# Computed binder variants against an ASCH domain-containing protein from Thermoproteota

The target is an ASCH domain-containing protein from Thermoproteota; the binder is a 64-residue helical miniprotein.

Target sequence: MARRRSVQQVEPQTFLMSIRPQFAFQILRGEKKFELRRWIGVPVAPGSVVVIYASGSVKALVGEFLVGRVYHGAPEEVWKQVMMHPSPGVDRDDWPYIRGAKKAMALEVEKVIVYPRQVTLQELRRIIPGWQPPISYKVLREGDPLYELIVKRLRRLAGYDEELGVMEKL

Starting binder sequence: MSEFEEFQKENDEVVEEIAKKAKEKGLTKEEIKELVKKNPRLKKYGKRLQKAVFARLLIVLKKQ

Structure prediction before any mutation:
Amino acid sequence: MARRRSVQQVEPQTFLMSIRPQFAFQILRGEKKFELRRWIGVPVAPGSVVVIYASGSVKALVGEFLVGRVYHGAPEEVWKQVMMHPSPGVDRDDWPYIRGAKKAMALEVEKVIVYPRQVTLQELRRIIPGWQPPISYKVLREGDPLYELIVKRLRRLAGYDEELGVMEKL
Amino acid sequence: MSEFEEFQKENDEVVEEIAKKAKEKGLTKEEIKELVKKNPRLKKYGKRLQKAVFARLLIVLKKQ
């Protein structure tokens, strides 16, 4: 019996990540060049986009970043690879976040977009009843209500950014 | 209050103030950009976050 082979490939995707306010703000300011995360079995490919849900007291979608290089492995190995970069924006505050994990990953932060209008948890639940942020991170697929109703809109608002990019160069 | 929350508060208040001034005085985009860049409440946040405040202002004022 021949079954159609489904080739599972690690391709660039959109992810939603819950990131603590301190680290989210460091990313948005361009200070943090790597986001460290415990591995949960879901690969993140270079070229992916991470939508940031700032957790804690912020509780909002606040921006996104393009993923550059990705490191996987034991926390110590991932840490060493990140620390080989000049000014990685990662320090002793980040280490406990992956310490003791069986497997960790580091995502290089490229091309940060700060959303001009943030979408609060309250607003998210108004649009998508019962919505909850991920414990760590998850894939946002086309057809997902968050992706269709909110993220596409935020990207169009941030696409207004091309005009801003020209102005910033001036 | 976290640094992020302080920024959110400053962002809200600065946008409200500059949007009102821009409407009342018919400010150009370049004038609004300068008001954001030189705003003492925003100086510590840097260029990327200032750009975000300016983008929000353009969105708010475009909806008037």

All structures and effects below are computed by a structure prediction model, not measured, and real binding may differ.

## 1. Round 1: R48N

The first round makes a single swap in the starting design, R48N, on helix 4 of the binder. The new design is much more likely to bind, by the model, and becomes the reference. In the starting design, R48 hydrogen-bonds to the backbone of the target's L28 and V112 and lies against V112 and V114. N48 keeps the bond to the L28 backbone and the contact with V112, but gives up the rest. Elsewhere, the binder's K51 gains contact with the target's D161, while F4 loses P21 and L49 loses L28. The contacts alone would not forecast so large a gain. One plausible reading is that a short, neutral polar side chain suits this spot, beside nonpolar valines, better than a long charged one.

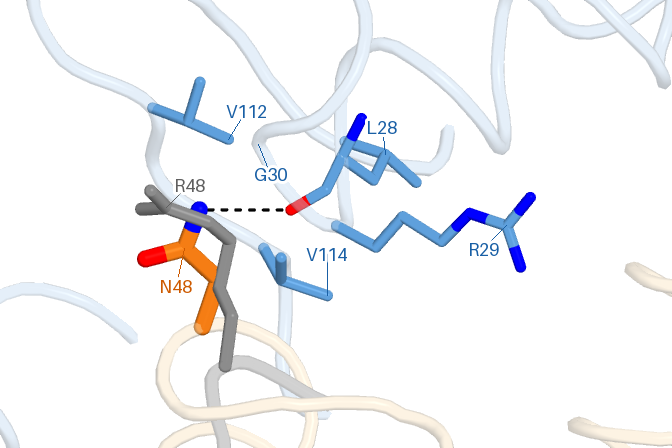
Close-up of R48N, with the old side chain in gray, the new one in orange and the target's L28, R29, G30, V112 and V114 in blue. These views use one predicted model apiece and draw its polar contacts as dashes; the text counts only contacts that most of the models share.

## 2. Round 2: F7L, Y45D and I59A

Three swaps arrive together: F7L on helix 1, Y45D on helix 3 and I59A on helix 4. By the model, this variant is much less likely to bind, and the reference stays. In the reference, F7 and Y45 both rest on the target's F25, while I59 covers P116 and L157. The model no longer settles on a docked arrangement for the variant, so the new side chains have no contacts to read. All three swaps reduce the nonpolar or aromatic surface facing the target, which probably contributes, but the round cannot say which matters most.

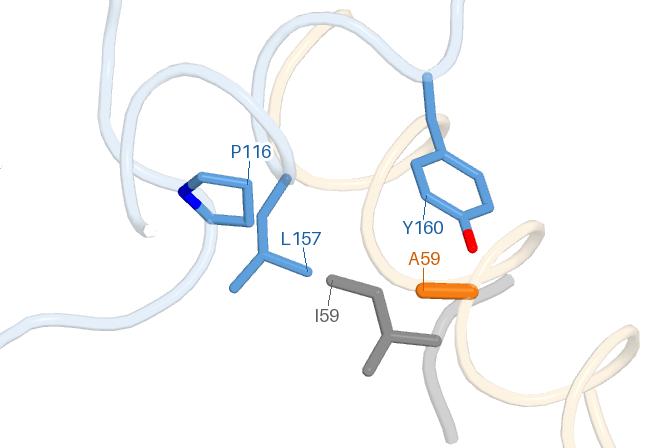
Close-up of I59A, with the target's P116, L157 and Y160.

## 3. Round 3: F7I, N48S and I59L

This round combines F7I on helix 1 with N48S and I59L on helix 4. The variant is expected to be a far weaker binder, so the reference is unchanged. Before the swaps, F7 touches the target's F25, N48 bonds to the backbone of L28 and sits against V112, and I59 covers P116 and L157. Afterward, no trustworthy docked arrangement remains. F7I removes an aromatic ring that faces another aromatic residue, and N48S shortens a side chain that makes a hydrogen bond; either could hurt. I59L keeps a similar size and character, yet its own effect is hidden by the company it keeps.

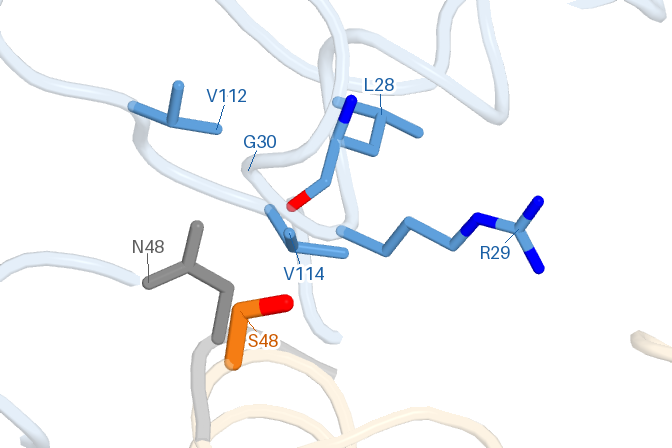
Close-up of N48S, laid onto the earlier design's pose, with the target's L28, R29, G30, V112 and V114.

## 4. Round 4: L49K

The swap here is L49K, alone, on helix 4. The model rates the result much less likely to bind, and the reference is kept. L49 nestles against the target's F25, R29 and V114, a mostly nonpolar setting with one positive charge in it. With K49, the predicted docking falls apart. Because nothing else changes, the loss belongs to this position. The likely reason is that lysine brings a positive charge to a place that favors a nonpolar side chain and already has the target's R29 close by.

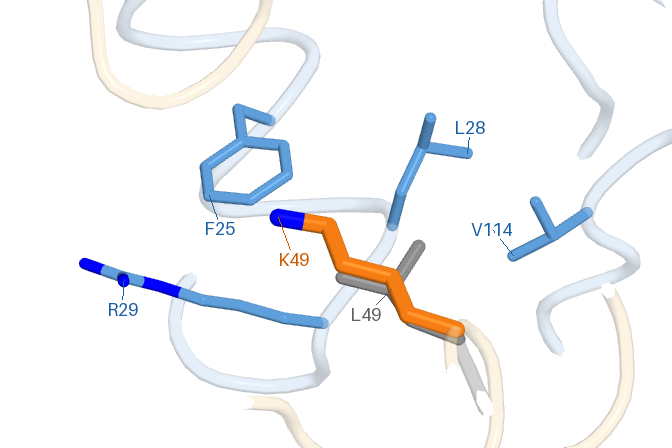
Close-up of L49K, laid onto the earlier design's pose, with the target's F25, L28, R29 and V114.

## 5. Round 5: K51R

Round 5 tests K51R, also on helix 4. Binding is predicted to be about as likely as before, and the reference is retained. K51 lies against the target's D161; R51 does the same and adds a salt bridge to that aspartate. Both side chains are long and positively charged, so it makes sense that the exchange is nearly neutral. The extra salt bridge appears to bring little predicted benefit.

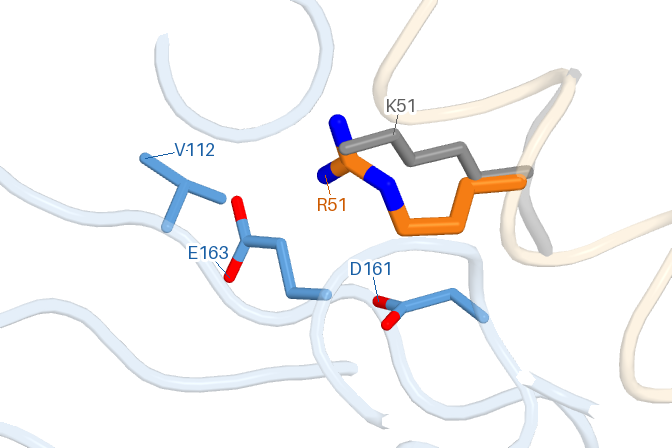
Close-up of K51R, with the target's V112, D161 and E163.

## 6. Round 6: L58K and K62R

Two swaps near the end of helix 4 are paired: L58K and K62R. Together they make a weaker binder, as the model sees it, and the reference stands. L58 starts out resting on the target's Y160. K58 reaches more of the target: it hydrogen-bonds to the backbone of Y160 and D161, forms a salt bridge with D161 and touches L164. At position 62, lysine and arginine alike merely graze Y160. Away from the swaps, the binder's Q8 loses its hydrogen bond and its contact with the target's Q118. The new polar contacts evidently do not make up for what is lost, perhaps because the leucine's nonpolar contact with Y160 is worth more.

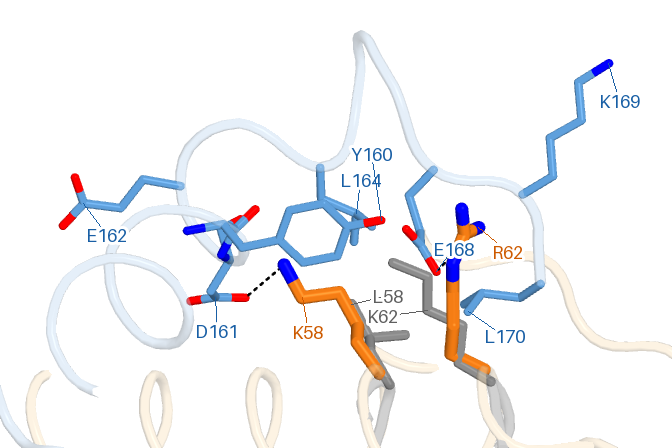
Close-up of L58K and K62R, with the target's Y160, D161, E162, L164, E168, K169 and L170.

## 7. Round 7: E3F and F4V

E3F and F4V change neighboring residues at the start of helix 1. The pair is predicted to be a much weaker binder, and the reference does not move. E3 lies against the target's F25 and forms a salt bridge with R29. F4 is more deeply involved, touching F25, L28, V58 and V62. The variant has no reliable docked arrangement. E3F gives up the negative charge that pairs with R29, and F4V puts a small side chain where a large aromatic one filled a nonpolar site. Either loss could be responsible, and the round does not separate them.

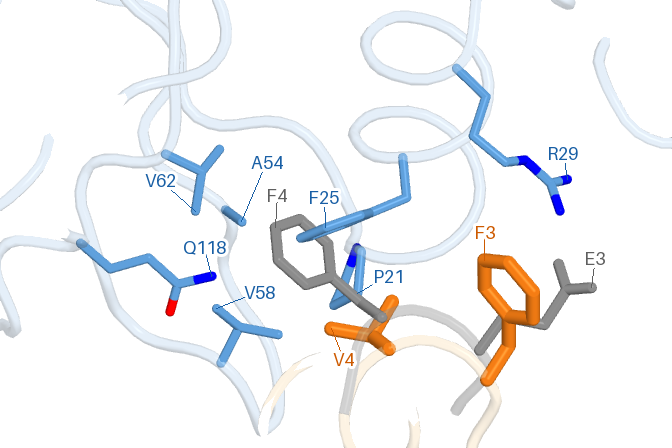
Close-up of F4V and E3F, with the target's P21, F25, R29, A54, V58, V62 and Q118.

## 8. Round 8: F4V, N48K and K51R

F4V returns, now joined by N48K and K51R on helix 4. Once more the model expects far weaker binding, and the reference remains. F4 fills the nonpolar site formed by the target's F25, L28, V58 and V62; N48 bonds to the backbone of L28 and touches V112; K51 rests on D161. None of these contacts can be traced in the variant, whose placement on the target is uncertain. K51R was nearly neutral by itself, so suspicion falls on the other two: F4V loses bulk, and N48K restores a long positive side chain at position 48. Their shares remain unknown.

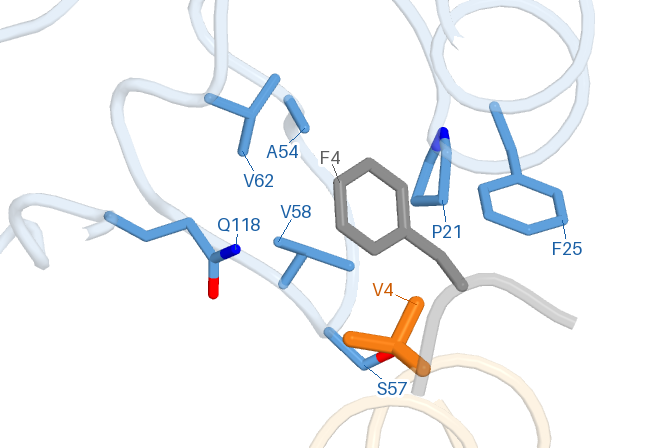
Close-up of F4V, laid onto the earlier design's pose, with the target's P21, F25, A54, S57, V58, V62 and Q118.

## 9. Round 9: E30N, F54Y and L58V

This round joins E30N on helix 2 to F54Y and L58V on helix 4. The variant is less likely to bind, by the model, and the reference holds. Position 30 sits at the margin, just grazing the target's E168 before and after. Position 54 stays against L164 with either aromatic residue. The clearest local change is at position 58, where L58 touches Y160 but V58 has no steady contact with the target. Farther off, the binder's E5 loses its hydrogen bond to S57, and K51 loses D161. Valine's smaller size may explain the gap at position 58, though the swaps were not tested separately.

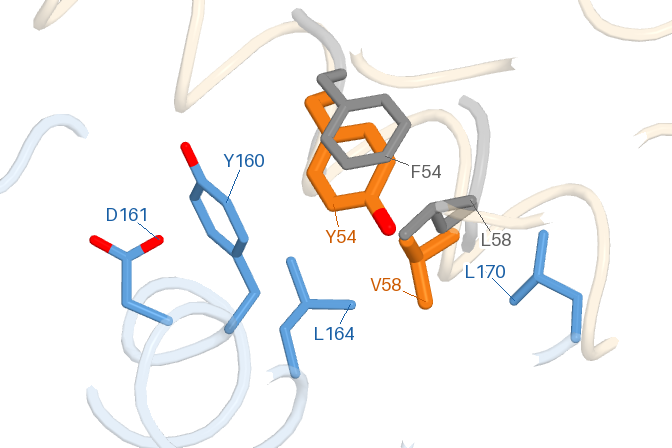
Close-up of F54Y and L58V, with the target's Y160, D161, L164 and L170.

## 10. Round 10: Y45R

Y45R is the sole swap, on helix 3. It yields a far weaker binder in the model's estimate, leaving the reference in place. Y45 lies against the target's F25, one aromatic residue beside another. With R45, the model finds no dependable docked arrangement. Since the swap stands alone, the effect can be assigned to position 45. The probable cause is the loss of the aromatic ring in exchange for a positive charge.

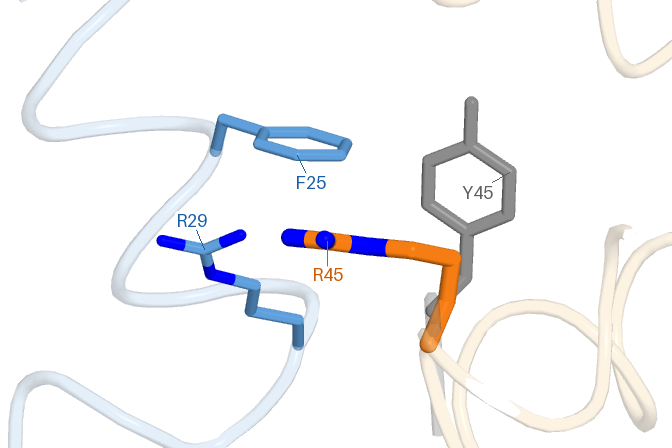
Close-up of Y45R, laid onto the earlier design's pose, with the target's F25 and R29.

## 11. Round 11: K62M

K62M replaces a charged residue near the end of helix 4 with a nonpolar one. The model considers the variant less likely to bind, so the reference carries on. K62 only grazes the target's Y160, and M62 has no steady contact at all. So slight a change in contact does not really explain the result. It does suggest that adding a nonpolar side chain at this margin is no advantage.

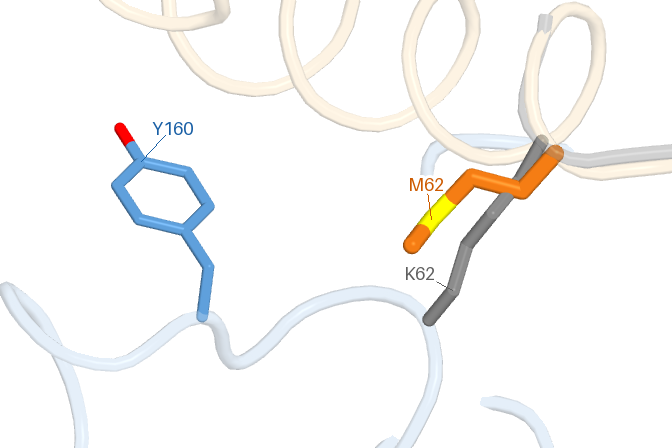
Close-up of K62M, with the target's Y160.

## 12. Round 12: F7Y and A55L

F7Y on helix 1 is combined with A55L on helix 4. This design is expected to be a stronger binder, and it becomes the new reference. Position 7 keeps its contact with the target's F25, since tyrosine is aromatic like phenylalanine. At position 55, alanine touches only P116, whereas leucine reaches P116, A158, Y160 and D161. The binder's F4 also regains P21. The larger nonpolar side chain at position 55 is the likelier source of the gain, judging by the contacts, but F7Y was not tested apart from it.

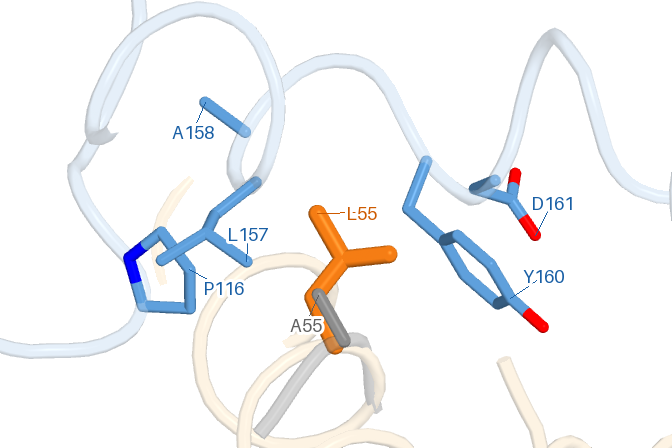
Close-up of A55L, with the target's P116, L157, A158, Y160 and D161.

## 13. Round 13: K29R and K44D

The swaps are K29R on helix 2 and K44D on helix 3. Predicted binding is essentially unchanged, and the reference stays. The binder's K29 lies against the target's L164; the arginine there instead hydrogen-bonds to the backbone of D161. K44 uses its own backbone to hydrogen-bond to the target's R29, and D44 barely reaches that residue. One contact is gained as others fade, which may be why the total hardly shifts.

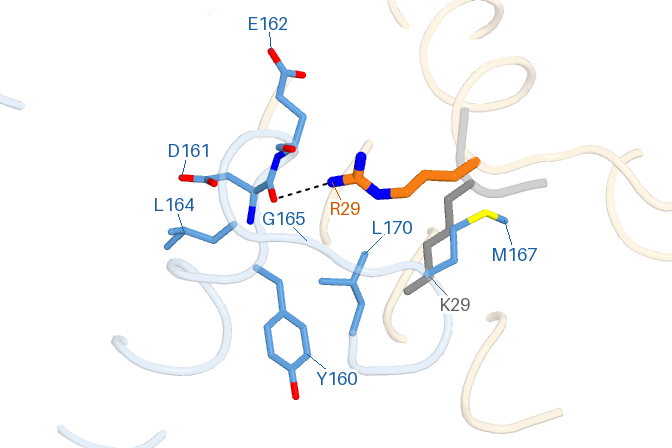
Close-up of K29R, with the target's Y160, D161, E162, L164, G165, M167 and L170.

## 14. Round 14: F4L, Y7R and L58M

Three positions change: F4L and Y7R on helix 1, and L58M on helix 4. The model now sees binding as much less likely, and the reference is not replaced. F4 touches the target's P21, F25, L28, V58 and V62, Y7 rests on F25, and L58 on Y160. The variant shows no dependable docked arrangement. Two aromatic side chains are lost from helix 1, one of them to a positive charge, and that is a reasonable suspect. L58M keeps a nonpolar side chain, but its effect cannot be isolated.

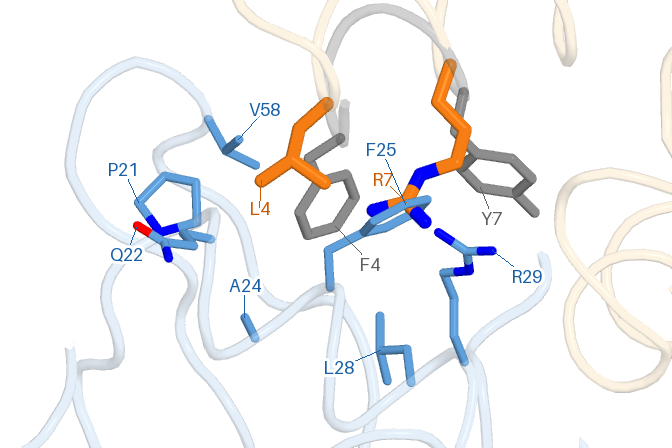
Close-up of F4L and Y7R, laid onto the earlier design's pose, with the target's P21, Q22, A24, F25, L28, R29 and V58.

## 15. Round 15: N11R, K21E and K63E

N11R and K21E fall on helix 1, and K63E near the end of helix 4. The trio is more likely to bind, by the model, and is carried forward as the reference. None of the original residues has steady contact with the target. R11 now hydrogen-bonds to Q118, replacing a bond that the binder's Q8 had made, and E63 forms a salt bridge with R117. E21 still touches nothing on the target. The binder's R56 also gains a hydrogen bond to the backbone of P116. Placing a negative charge by R117 is a sensible explanation for part of the gain, though the three swaps are not separated.

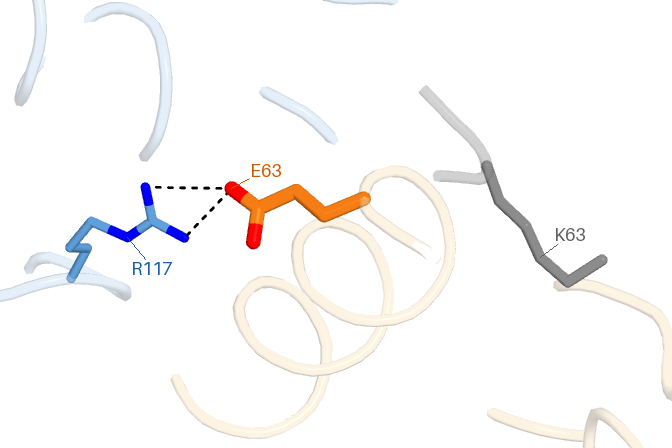
Close-up of K63E, with the old binder laid onto the new pose and the target's R117.

## 16. Round 16: E3Q and R11E

E3Q and R11E both alter charge on helix 1. The outcome is a much weaker predicted binder, and the reference persists. E3 touches the target's F25 and forms a salt bridge with R29, while R11 hydrogen-bonds to Q118. In the variant, the docked arrangement is lost. Glutamine is neutral and cannot keep the salt bridge, which may matter; R11E reverses a charge, and its share is unclear.

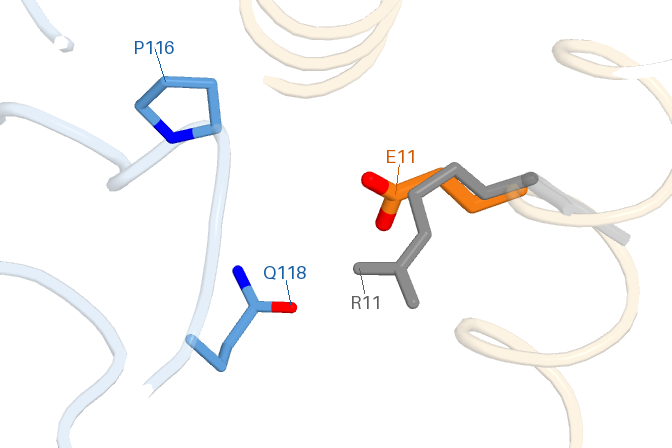
Close-up of R11E, laid onto the earlier design's pose, with the target's P116 and Q118.

## 17. Round 17: L57A

L57A trims a nonpolar side chain on helix 4. The variant is less likely to bind, by the model, and the reference is kept. Neither L57 nor A57 has steady contact with the target, and the binder's L49 even gains L28. Contacts therefore do not account for the drop. Perhaps L57 helps hold the binder's own helices together, a role that alanine, being smaller, would fill less well.

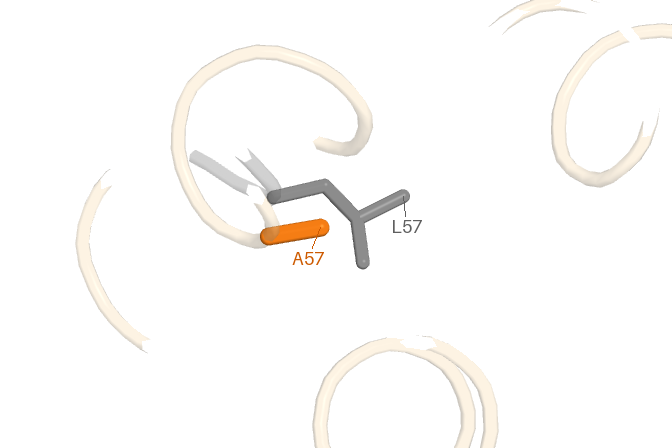
Close-up of L57A, where no target residue is close enough to be drawn.

## 18. Round 18: E6K and K51R

E6K on helix 1 accompanies K51R on helix 4. The model predicts about the same binding, and the reference does not change. Position 6 has no steady contact with the target in either form. K51 has none in this reference, but R51 hydrogen-bonds to the backbone of the target's A158. Meanwhile, the binder's E3 loses its salt bridge with R29. The gain and the loss may roughly offset each other.

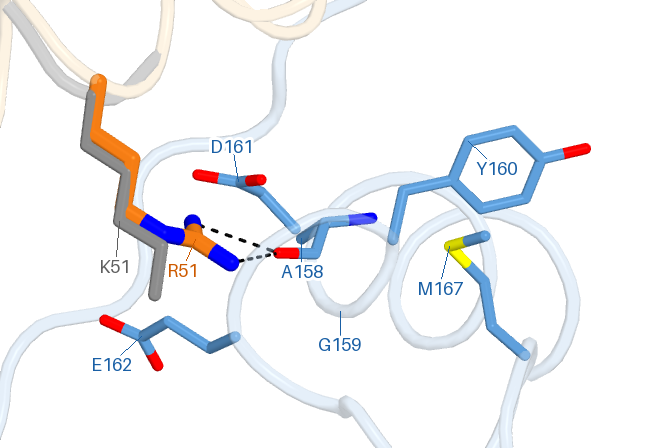
Close-up of K51R, with the target's A158, G159, Y160, D161, E162 and M167.

## The final design

The design from round 15 is the overall best by prediction. It carries R48N, F7Y, A55L, N11R, K21E and K63E, and is much more likely to bind than the starting design, by the model.

Final binder sequence: MSEFEEYQKERDEVVEEIAKEAKEKGLTKEEIKELVKKNPRLKKYGKNLQKAVFLRLLIVLKEQ

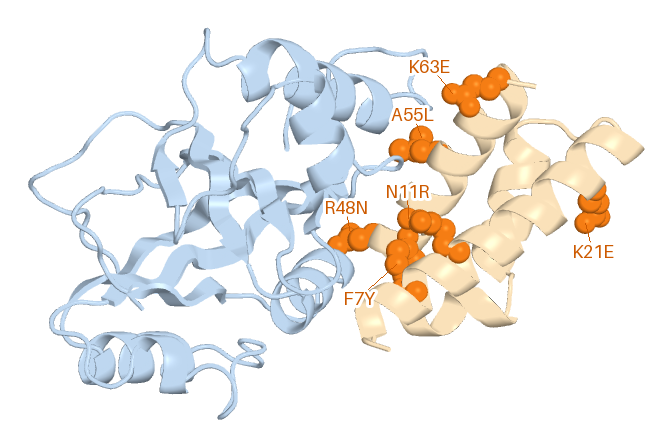
The whole final complex, with the target in pale blue, the binder in pale orange and the side chains that differ from the start as orange spheres.

## What this target wants from a binder

The predictions favor a nonpolar and aromatic core with charge placed around it. The firmest lessons come from single swaps: position 45 should keep its tyrosine against the target's F25 rather than take arginine, and position 49 should keep its leucine rather than take lysine. Position 48 favors asparagine over arginine; serine and lysine appeared there only in failing combinations.

Other lessons are less certain because swaps came together. Position 4 looks best as phenylalanine, since every variant with valine or leucine there fared much worse. Position 7 seems to want an aromatic side chain, position 55 a leucine across P116 and A158, and position 58 a leucine by Y160. Isoleucine is the safe choice at position 59, where alternatives were never tested alone.

For charge, a glutamate at position 63 suits the target's R117, and arginine at position 11 can reach Q118. Glutamate at position 3 is worth keeping, although its salt bridge with R29 can vanish without a clear predicted cost. Position 51 accepts lysine or arginine. The predictions advise against placing positive charge against F25, trimming the nonpolar side chains that cover the target, or assuming that an added polar contact repays a lost nonpolar one. Residues that never touch the target, such as L57, can matter too.